How can a small helical protein grip a surface that offers so many short or oily side chains? The site on this target, a DUF4376 domain-containing protein from Brevundimonas, is mostly helical, with alanines and larger hydrophobic residues interspersed with polar and charged ones. A binder must cover the nonpolar patches while accommodating the polar groups between them.

Target sequence: MTWHLNNAPAPRDPSSGWLIIDDVQYPPDWPHDDLLALGLEWVEPEPPARTAEEICRQIDAERDRRTALDFAYDFGATPAVDDSGAQIAAGERLLQMRPEDQRNWQALQGAALTAIVSGAPDTTLPMRAEDNWNIQTTAAQVLQVLAAMTAHASALLFHGGALKSQVRAAEDPASVDWMAGWPGDV

Starting minibinder, 67 residues: SEYEEKIEELISKIAAKLAEREEFSDNADFDNPEYWEDNEEEIQAANEELIELLDEYIEAQEALKAS

This is the structural model for those sequences.
Amino acid sequence: MTWHLNNAPAPRDPSSGWLIIDDVQYPPDWPHDDLLALGLEWVEPEPPARTAEEICRQIDAERDRRTALDFAYDFGATPAVDDSGAQIAAGERLLQMRPEDQRNWQALQGAALTAIVSGAPDTTLPMRAEDNWNIQTTAAQVLQVLAAMTAHASALLFHGGALKSQVRAAEDPASVDWMAGWPGDV
Amino acid sequence: SEYEEKIEELISKIAAKLAEREEFSDNADFDNPEYWEDNEEEIQAANEELIELLDEYIEAQEALKAS
């Protein structure tokens, strides 16, 4: 909030901070209407522009949102079984990626690696799809699916990082089109 | 046999690559531009190498079963 004169910030004495109008100094509590009559204009500041850090937090949120979207994988002819015991070819399925699901996938990676190290790569380690079909993946197939999943999550992380670097380097952080170019977009 | 030796080598490489990725994830500072610029290529290479190792492993297992 400040007084303007002739479309510029009104001059002030550097030692006192008092307004200077035609070589006369006015204390800061001078009546508001009297300052208006002297030709001053009270200018409310523009709302603060979004900072680079505020935009970077939005980029992180968008990355996290995209990381949590269901991950599509083509399991092909691998059998999938439902709770009733029906069996179909799994085909393309969606795997949930909520934070709880991501922890469960990490635990499954450990089990799959253990099976491979133990010489049992054909051990069945089911992966439950979003639609509740249990895909009868082997330990080796589990590691393949999880490697693809991790590569996608890494691509999202690095895209977000590149966008944050652009935002922090920009003269106008708000000018960066940070919604564009995310992995998985058409 | 020849396939069995290759499979054991691949298992060791797969386990080592998974451990490398886990260590990197534990130490990640993606908010630091210098960190991710220094490490992005290495992480991407590790991801690609893991996928290649798993493909080779499955091929070797299939070759062993066929032999």

Nothing here is measured: the structures are models, and each effect on binding is a computed judgment of the modelled interface. Each step edits the binder and is compared with the baseline, the best design so far.

What does L54->F do in the binder's second helix, where leucine rests against the target's L143 and Q144?

Prediction: The variant binds much more weakly in the model, which finds no reliable placement for it. The rigid aromatic ring may be too bulky for this spot.

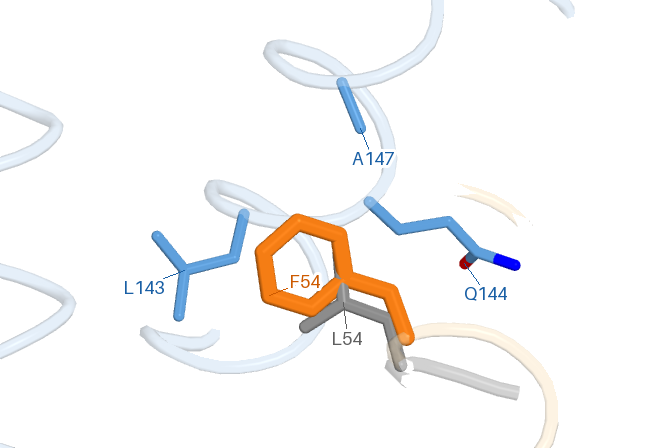
L54->F near target L143, Q144 and A147, with the old side chain gray, the new one orange and target residues blue. Only one of the repeated predictions is pictured each time, with dashes for its possible hydrogen bonds; the text counts only contacts that most of the models share.

What about L54->D, which brings an acid to the same contact with target L143 and Q144?

Prediction: Much weaker binding is expected, again without a dependable pose. Aspartate offers little nonpolar surface, and burying its charge beside a leucine would probably be costly.

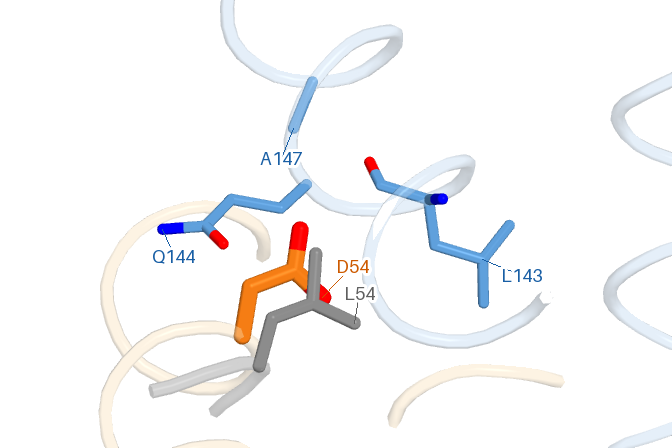
L54->D near target L143, Q144 and A147.

How does N47->Q fare, lengthening the second-helix amide that touches target A151?

Prediction: This design is predicted to bind far more weakly, and its position on the target is uncertain. The amide chemistry is unchanged, so the extra carbon may be more than the space allows.

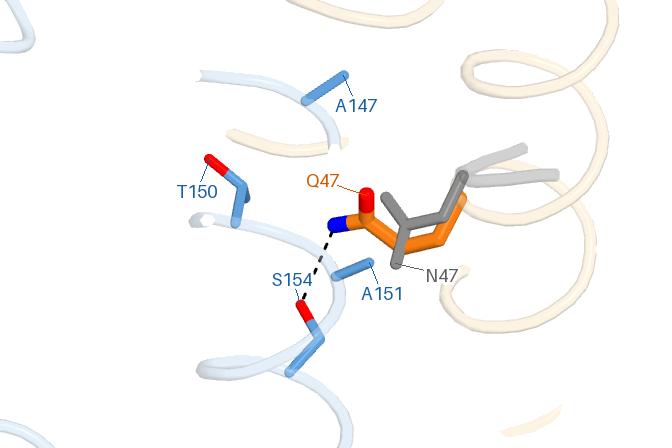
N47->Q near target A147, T150, A151 and S154.

In the first helix, I11 lies against target I116 and V117. What follows from I11->M?

Prediction: The edit weakens predicted binding. Methionine reaches the same residues, so the contacts alone do not explain the loss. A flexible chain may fit this hydrophobic patch less snugly than branched isoleucine.

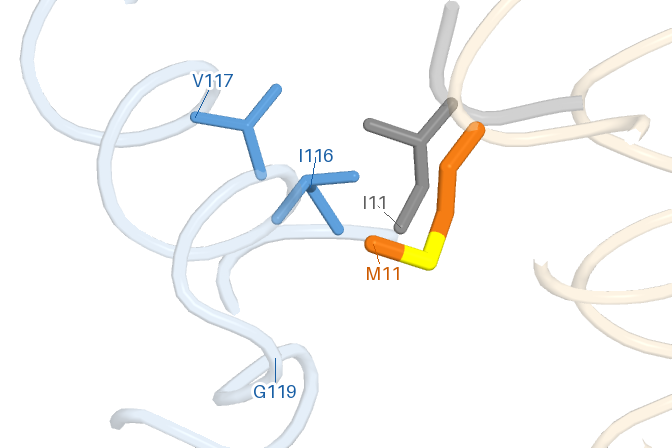
I11->M near target I116, V117 and G119.

What happens with I58->V, which trims a second-helix side chain touching target A140 and Q144?

Prediction: The variant is predicted to bind more tightly and becomes the baseline. Valine stays against Q144 but no longer reaches A140. Removing a carbon may let the helix settle more comfortably, though the contacts do not establish this.

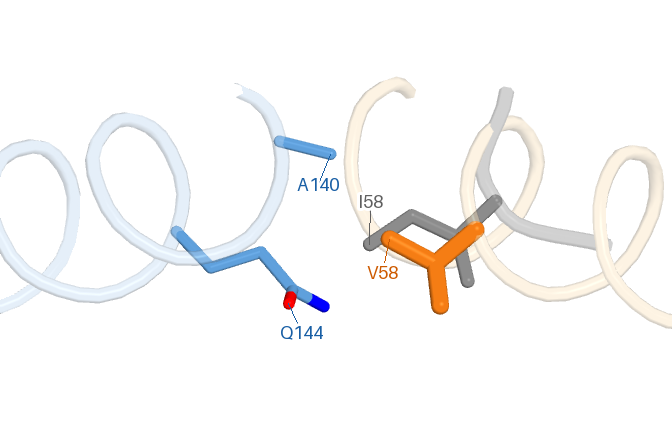
I58->V near target A140 and Q144.

With V58 carried forward, what does R21->Y do where the first-helix arginine leans on target T150?

Prediction: Binding is modelled as much weaker. Tyrosine keeps the T150 contact and adds a hydrogen bond to target S154, so the loss is not evident from its contacts. Arginine's flexibility or positive charge may matter in this very acidic binder.

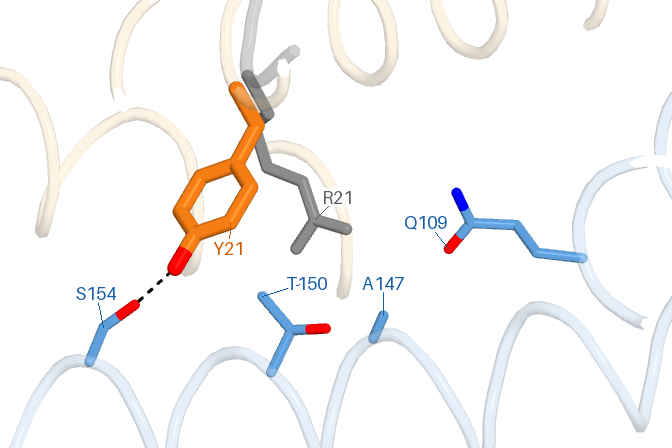
R21->Y near target Q109, A147, T150 and S154.

What does L54->F do on the V58 baseline, where leucine still meets target L143 and Q144?

Prediction: Once more the design is expected to bind far more weakly, with no trustworthy pose. Shortening residue 58, a helical turn away, apparently makes no useful room for the ring.

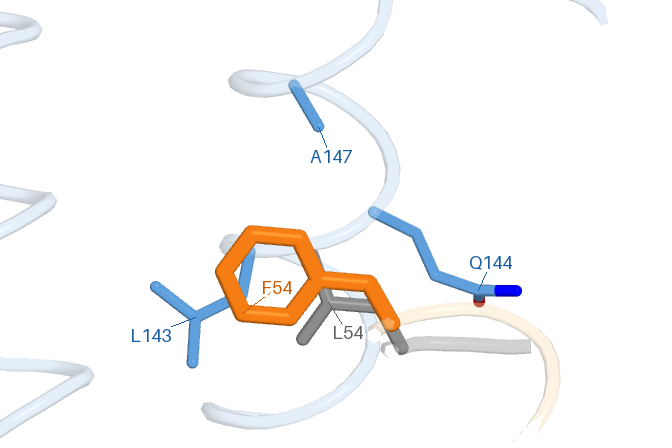
L54->F near target L143, Q144 and A147.

And I11->M on this baseline, replacing the isoleucine beside target I116 and V117?

Prediction: Here the computed binding is much weaker. Methionine again touches both residues, which suggests that the shape of the side chain matters beyond simply making contact.

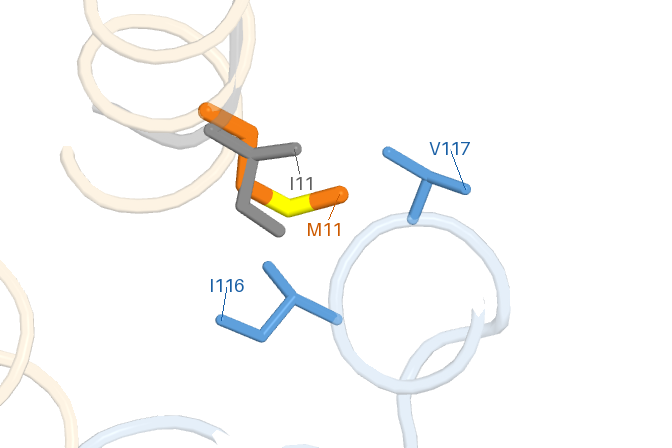
I11->M near target I116 and V117.

How does I11->K compare with the baseline, putting a charged side chain at that same contact with I116 and V117?

Prediction: Lysine is predicted to bind more weakly than isoleucine, though the drop is smaller than methionine's on this baseline. It still meets both residues, presumably through its carbon chain. Both replacements are long and unbranched, so shape is a likelier common cause than charge.

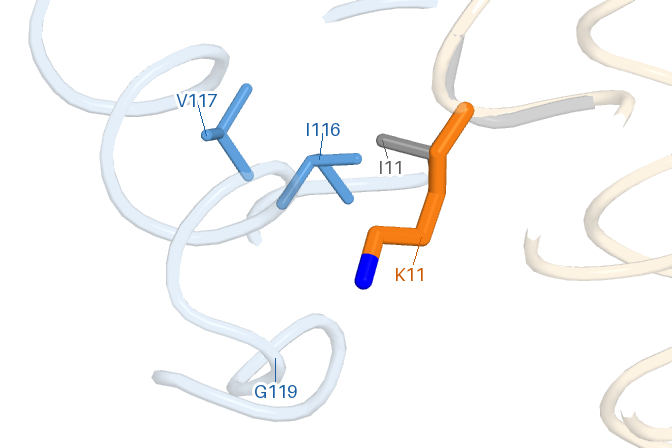
I11->K near target I116, V117 and G119.

Y57, in the second helix, spans target I116, P121 and A140. What comes of Y57->E?

Prediction: Modelled binding becomes far weaker, and no convincing bound arrangement emerges. Glutamate probably cannot replace the broad ring that covers these nonpolar residues, and it brings a charge among them.

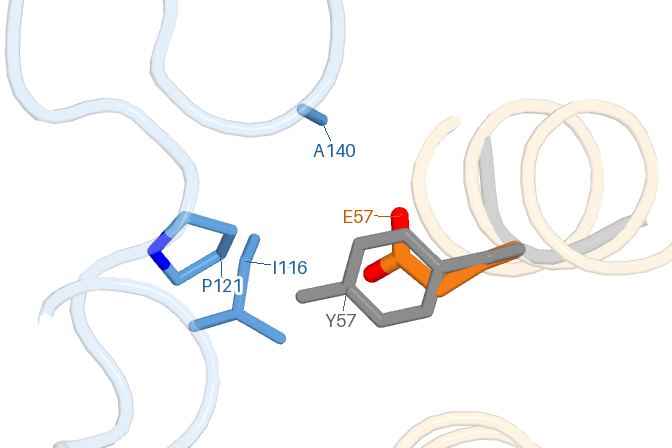
Y57->E, with the variant laid onto the earlier design's pose, near target I116, P121 and A140.

In the current baseline, N47 touches target A151 and hydrogen-bonds to S154. What is the effect of N47->M?

Prediction: The variant is expected to bind much more weakly. Methionine gives up both interactions and lies against target T150. Elsewhere, binder E37 gains a hydrogen bond to target S165, while binder D31 loses its salt bridge to target K164. Together with the glutamine result, this suggests that the position needs a short side chain, perhaps a polar one.

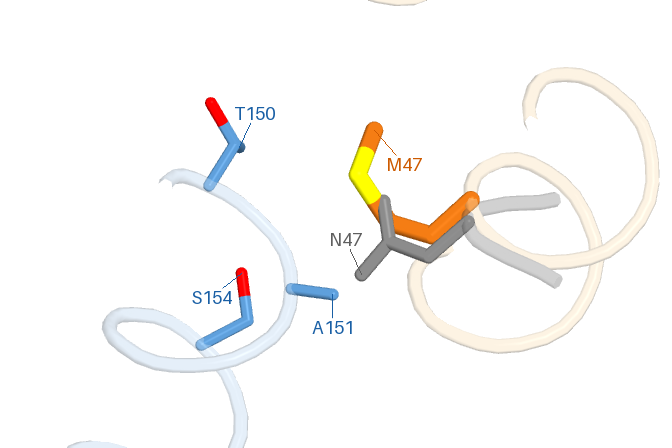
N47->M near target T150, A151 and S154.

What does F30->Q do in the loop between the binder's helices, where the ring contacts target L157 and F158?

Prediction: Computed binding is about the same, so F30 stays. Glutamine keeps L157 and loses F158, while forming a hydrogen bond to target R63 and a backbone hydrogen bond with target K164. The polar gains may offset the lost aromatic contact.

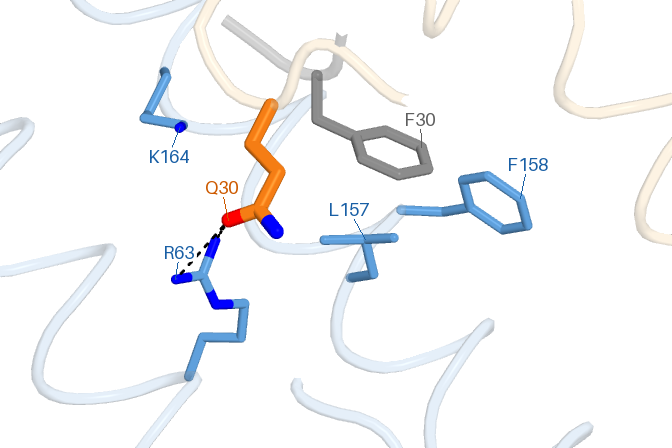
F30->Q near target R63, L157, F158 and K164.

How does L54->P play out at the helical position facing target L143 and Q144?

Prediction: Proline is predicted to make the design bind far more weakly. It still touches both residues, but binder L50 loses contact with target A147. Proline lacks the backbone NH that a helix uses for hydrogen bonding, so it may distort this stretch.

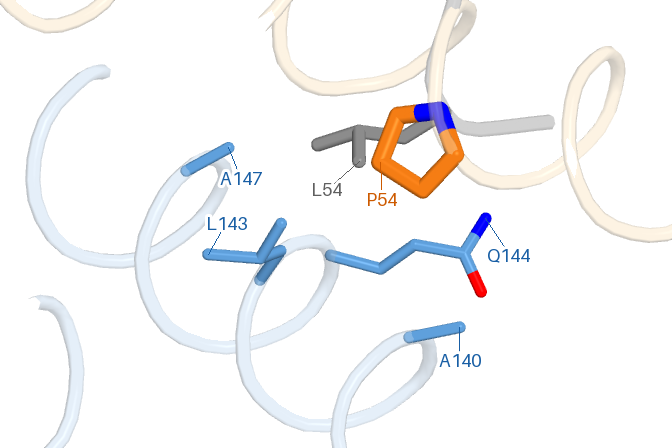
L54->P near target A140, L143, Q144 and A147.

Near the end of the second helix, Q61 touches P121 in a target loop. What does Q61->W change?

Prediction: The design is expected to bind about as tightly as before, and Q61 is retained. Tryptophan contacts P121 and D122 and hydrogen-bonds to the latter. However, binder E62 now sits near the like-charged D122, and that repulsion may cancel the gain.

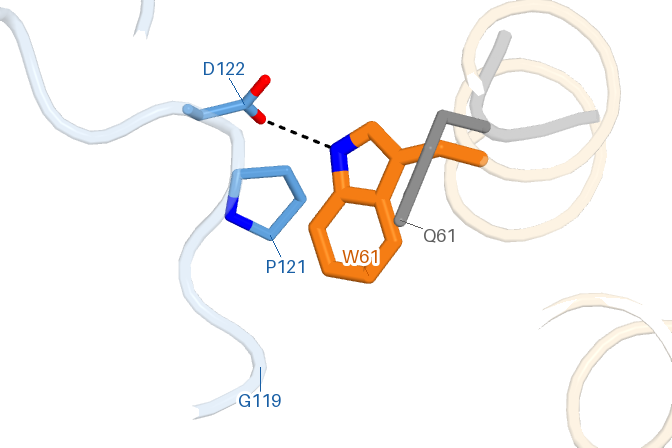
Q61->W near target G119, P121 and D122.

What is the result of S25->D, at a first-helix position with no lasting contact with the target?

Prediction: This variant binds more tightly in the model and becomes the baseline. Aspartate makes no persistent target contact either. Binder R21 trades its contact with target T150 for a hydrogen bond to S154, and binder D31 loses its salt bridge to target K164. The benefit seems indirect: D25 lies a helical turn from R21 and may help orient it.

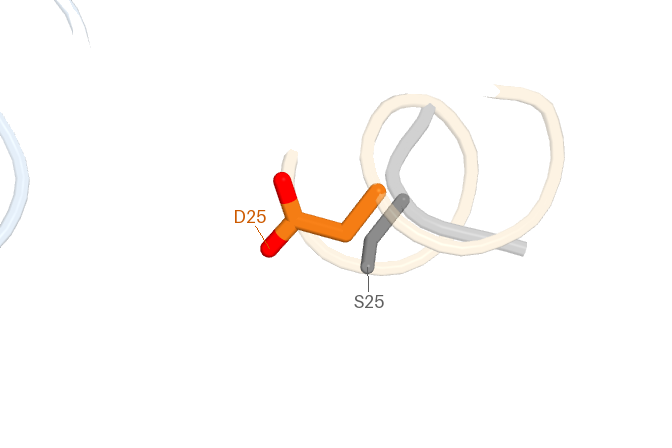
S25->D, with no target residue close enough to be drawn.

With D25 in place, R21 hydrogen-bonds to target S154. What does R21->Y do now?

Prediction: The design is predicted to bind much more weakly. Tyrosine also bonds to S154 and touches T150, so that hydrogen bond alone cannot account for the preference. As before, arginine's charge or flexibility is a plausible reason.

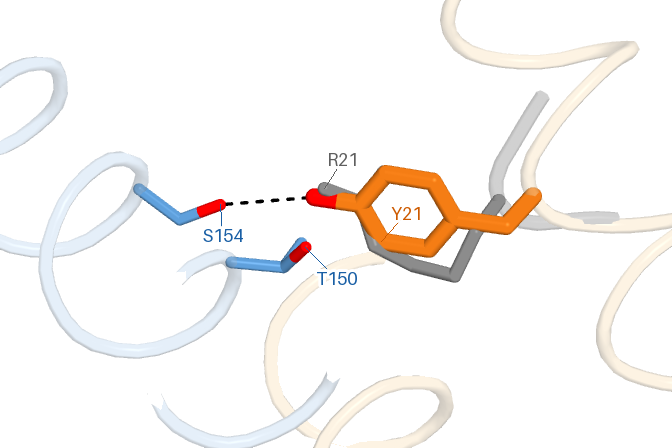
R21->Y near target T150 and S154.

The best design overall carries I58->V and S25->D. It is predicted to bind much more tightly than the starting design, with a confidently modelled interface.

Final sequence: SEYEEKIEELISKIAAKLAEREEFDDNADFDNPEYWEDNEEEIQAANEELIELLDEYVEAQEALKAS

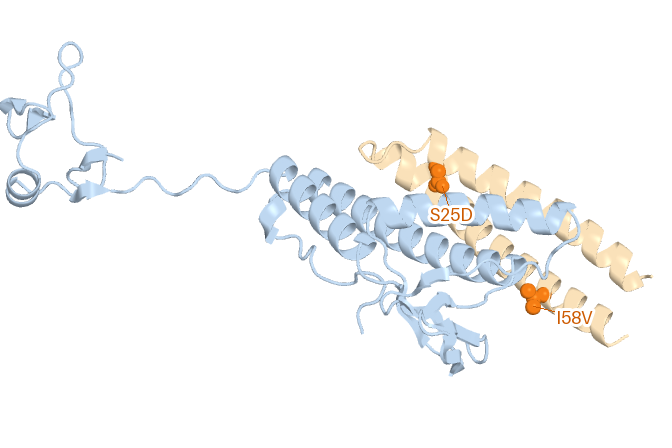
The whole final complex, with the target pale blue, the binder pale orange and the side chains that differ from the start as orange spheres.

So what does this target want from a binder? The predictions favor closely fitted nonpolar side chains: branched I11 against target I116 and V117, L54 against L143 and Q144, the Y57 ring across I116, P121 and A140, and compact V58 beside Q144. Around target S154 they favor a short amide at binder position 47 and arginine at 21, with aspartate at 25 apparently helping from outside the interface.

Other binder contacts appear in the model but are untested by edits. L18 meets target L113, L50 and I51 meet A147, and W36, E40, I43 and Q44 gather around F158. D55 hydrogen-bonds to target Q144, and K65 forms a salt bridge with D122. Binder positions 30 and 61 look more tolerant, since each accepts a very different side chain with little predicted change.

The predictions argue against an aromatic ring, an acid or proline at 54, longer side chains at 47, long flexible ones at 11, tyrosine at 21 and glutamate at 57. On this surface they favor good fit over added contacts.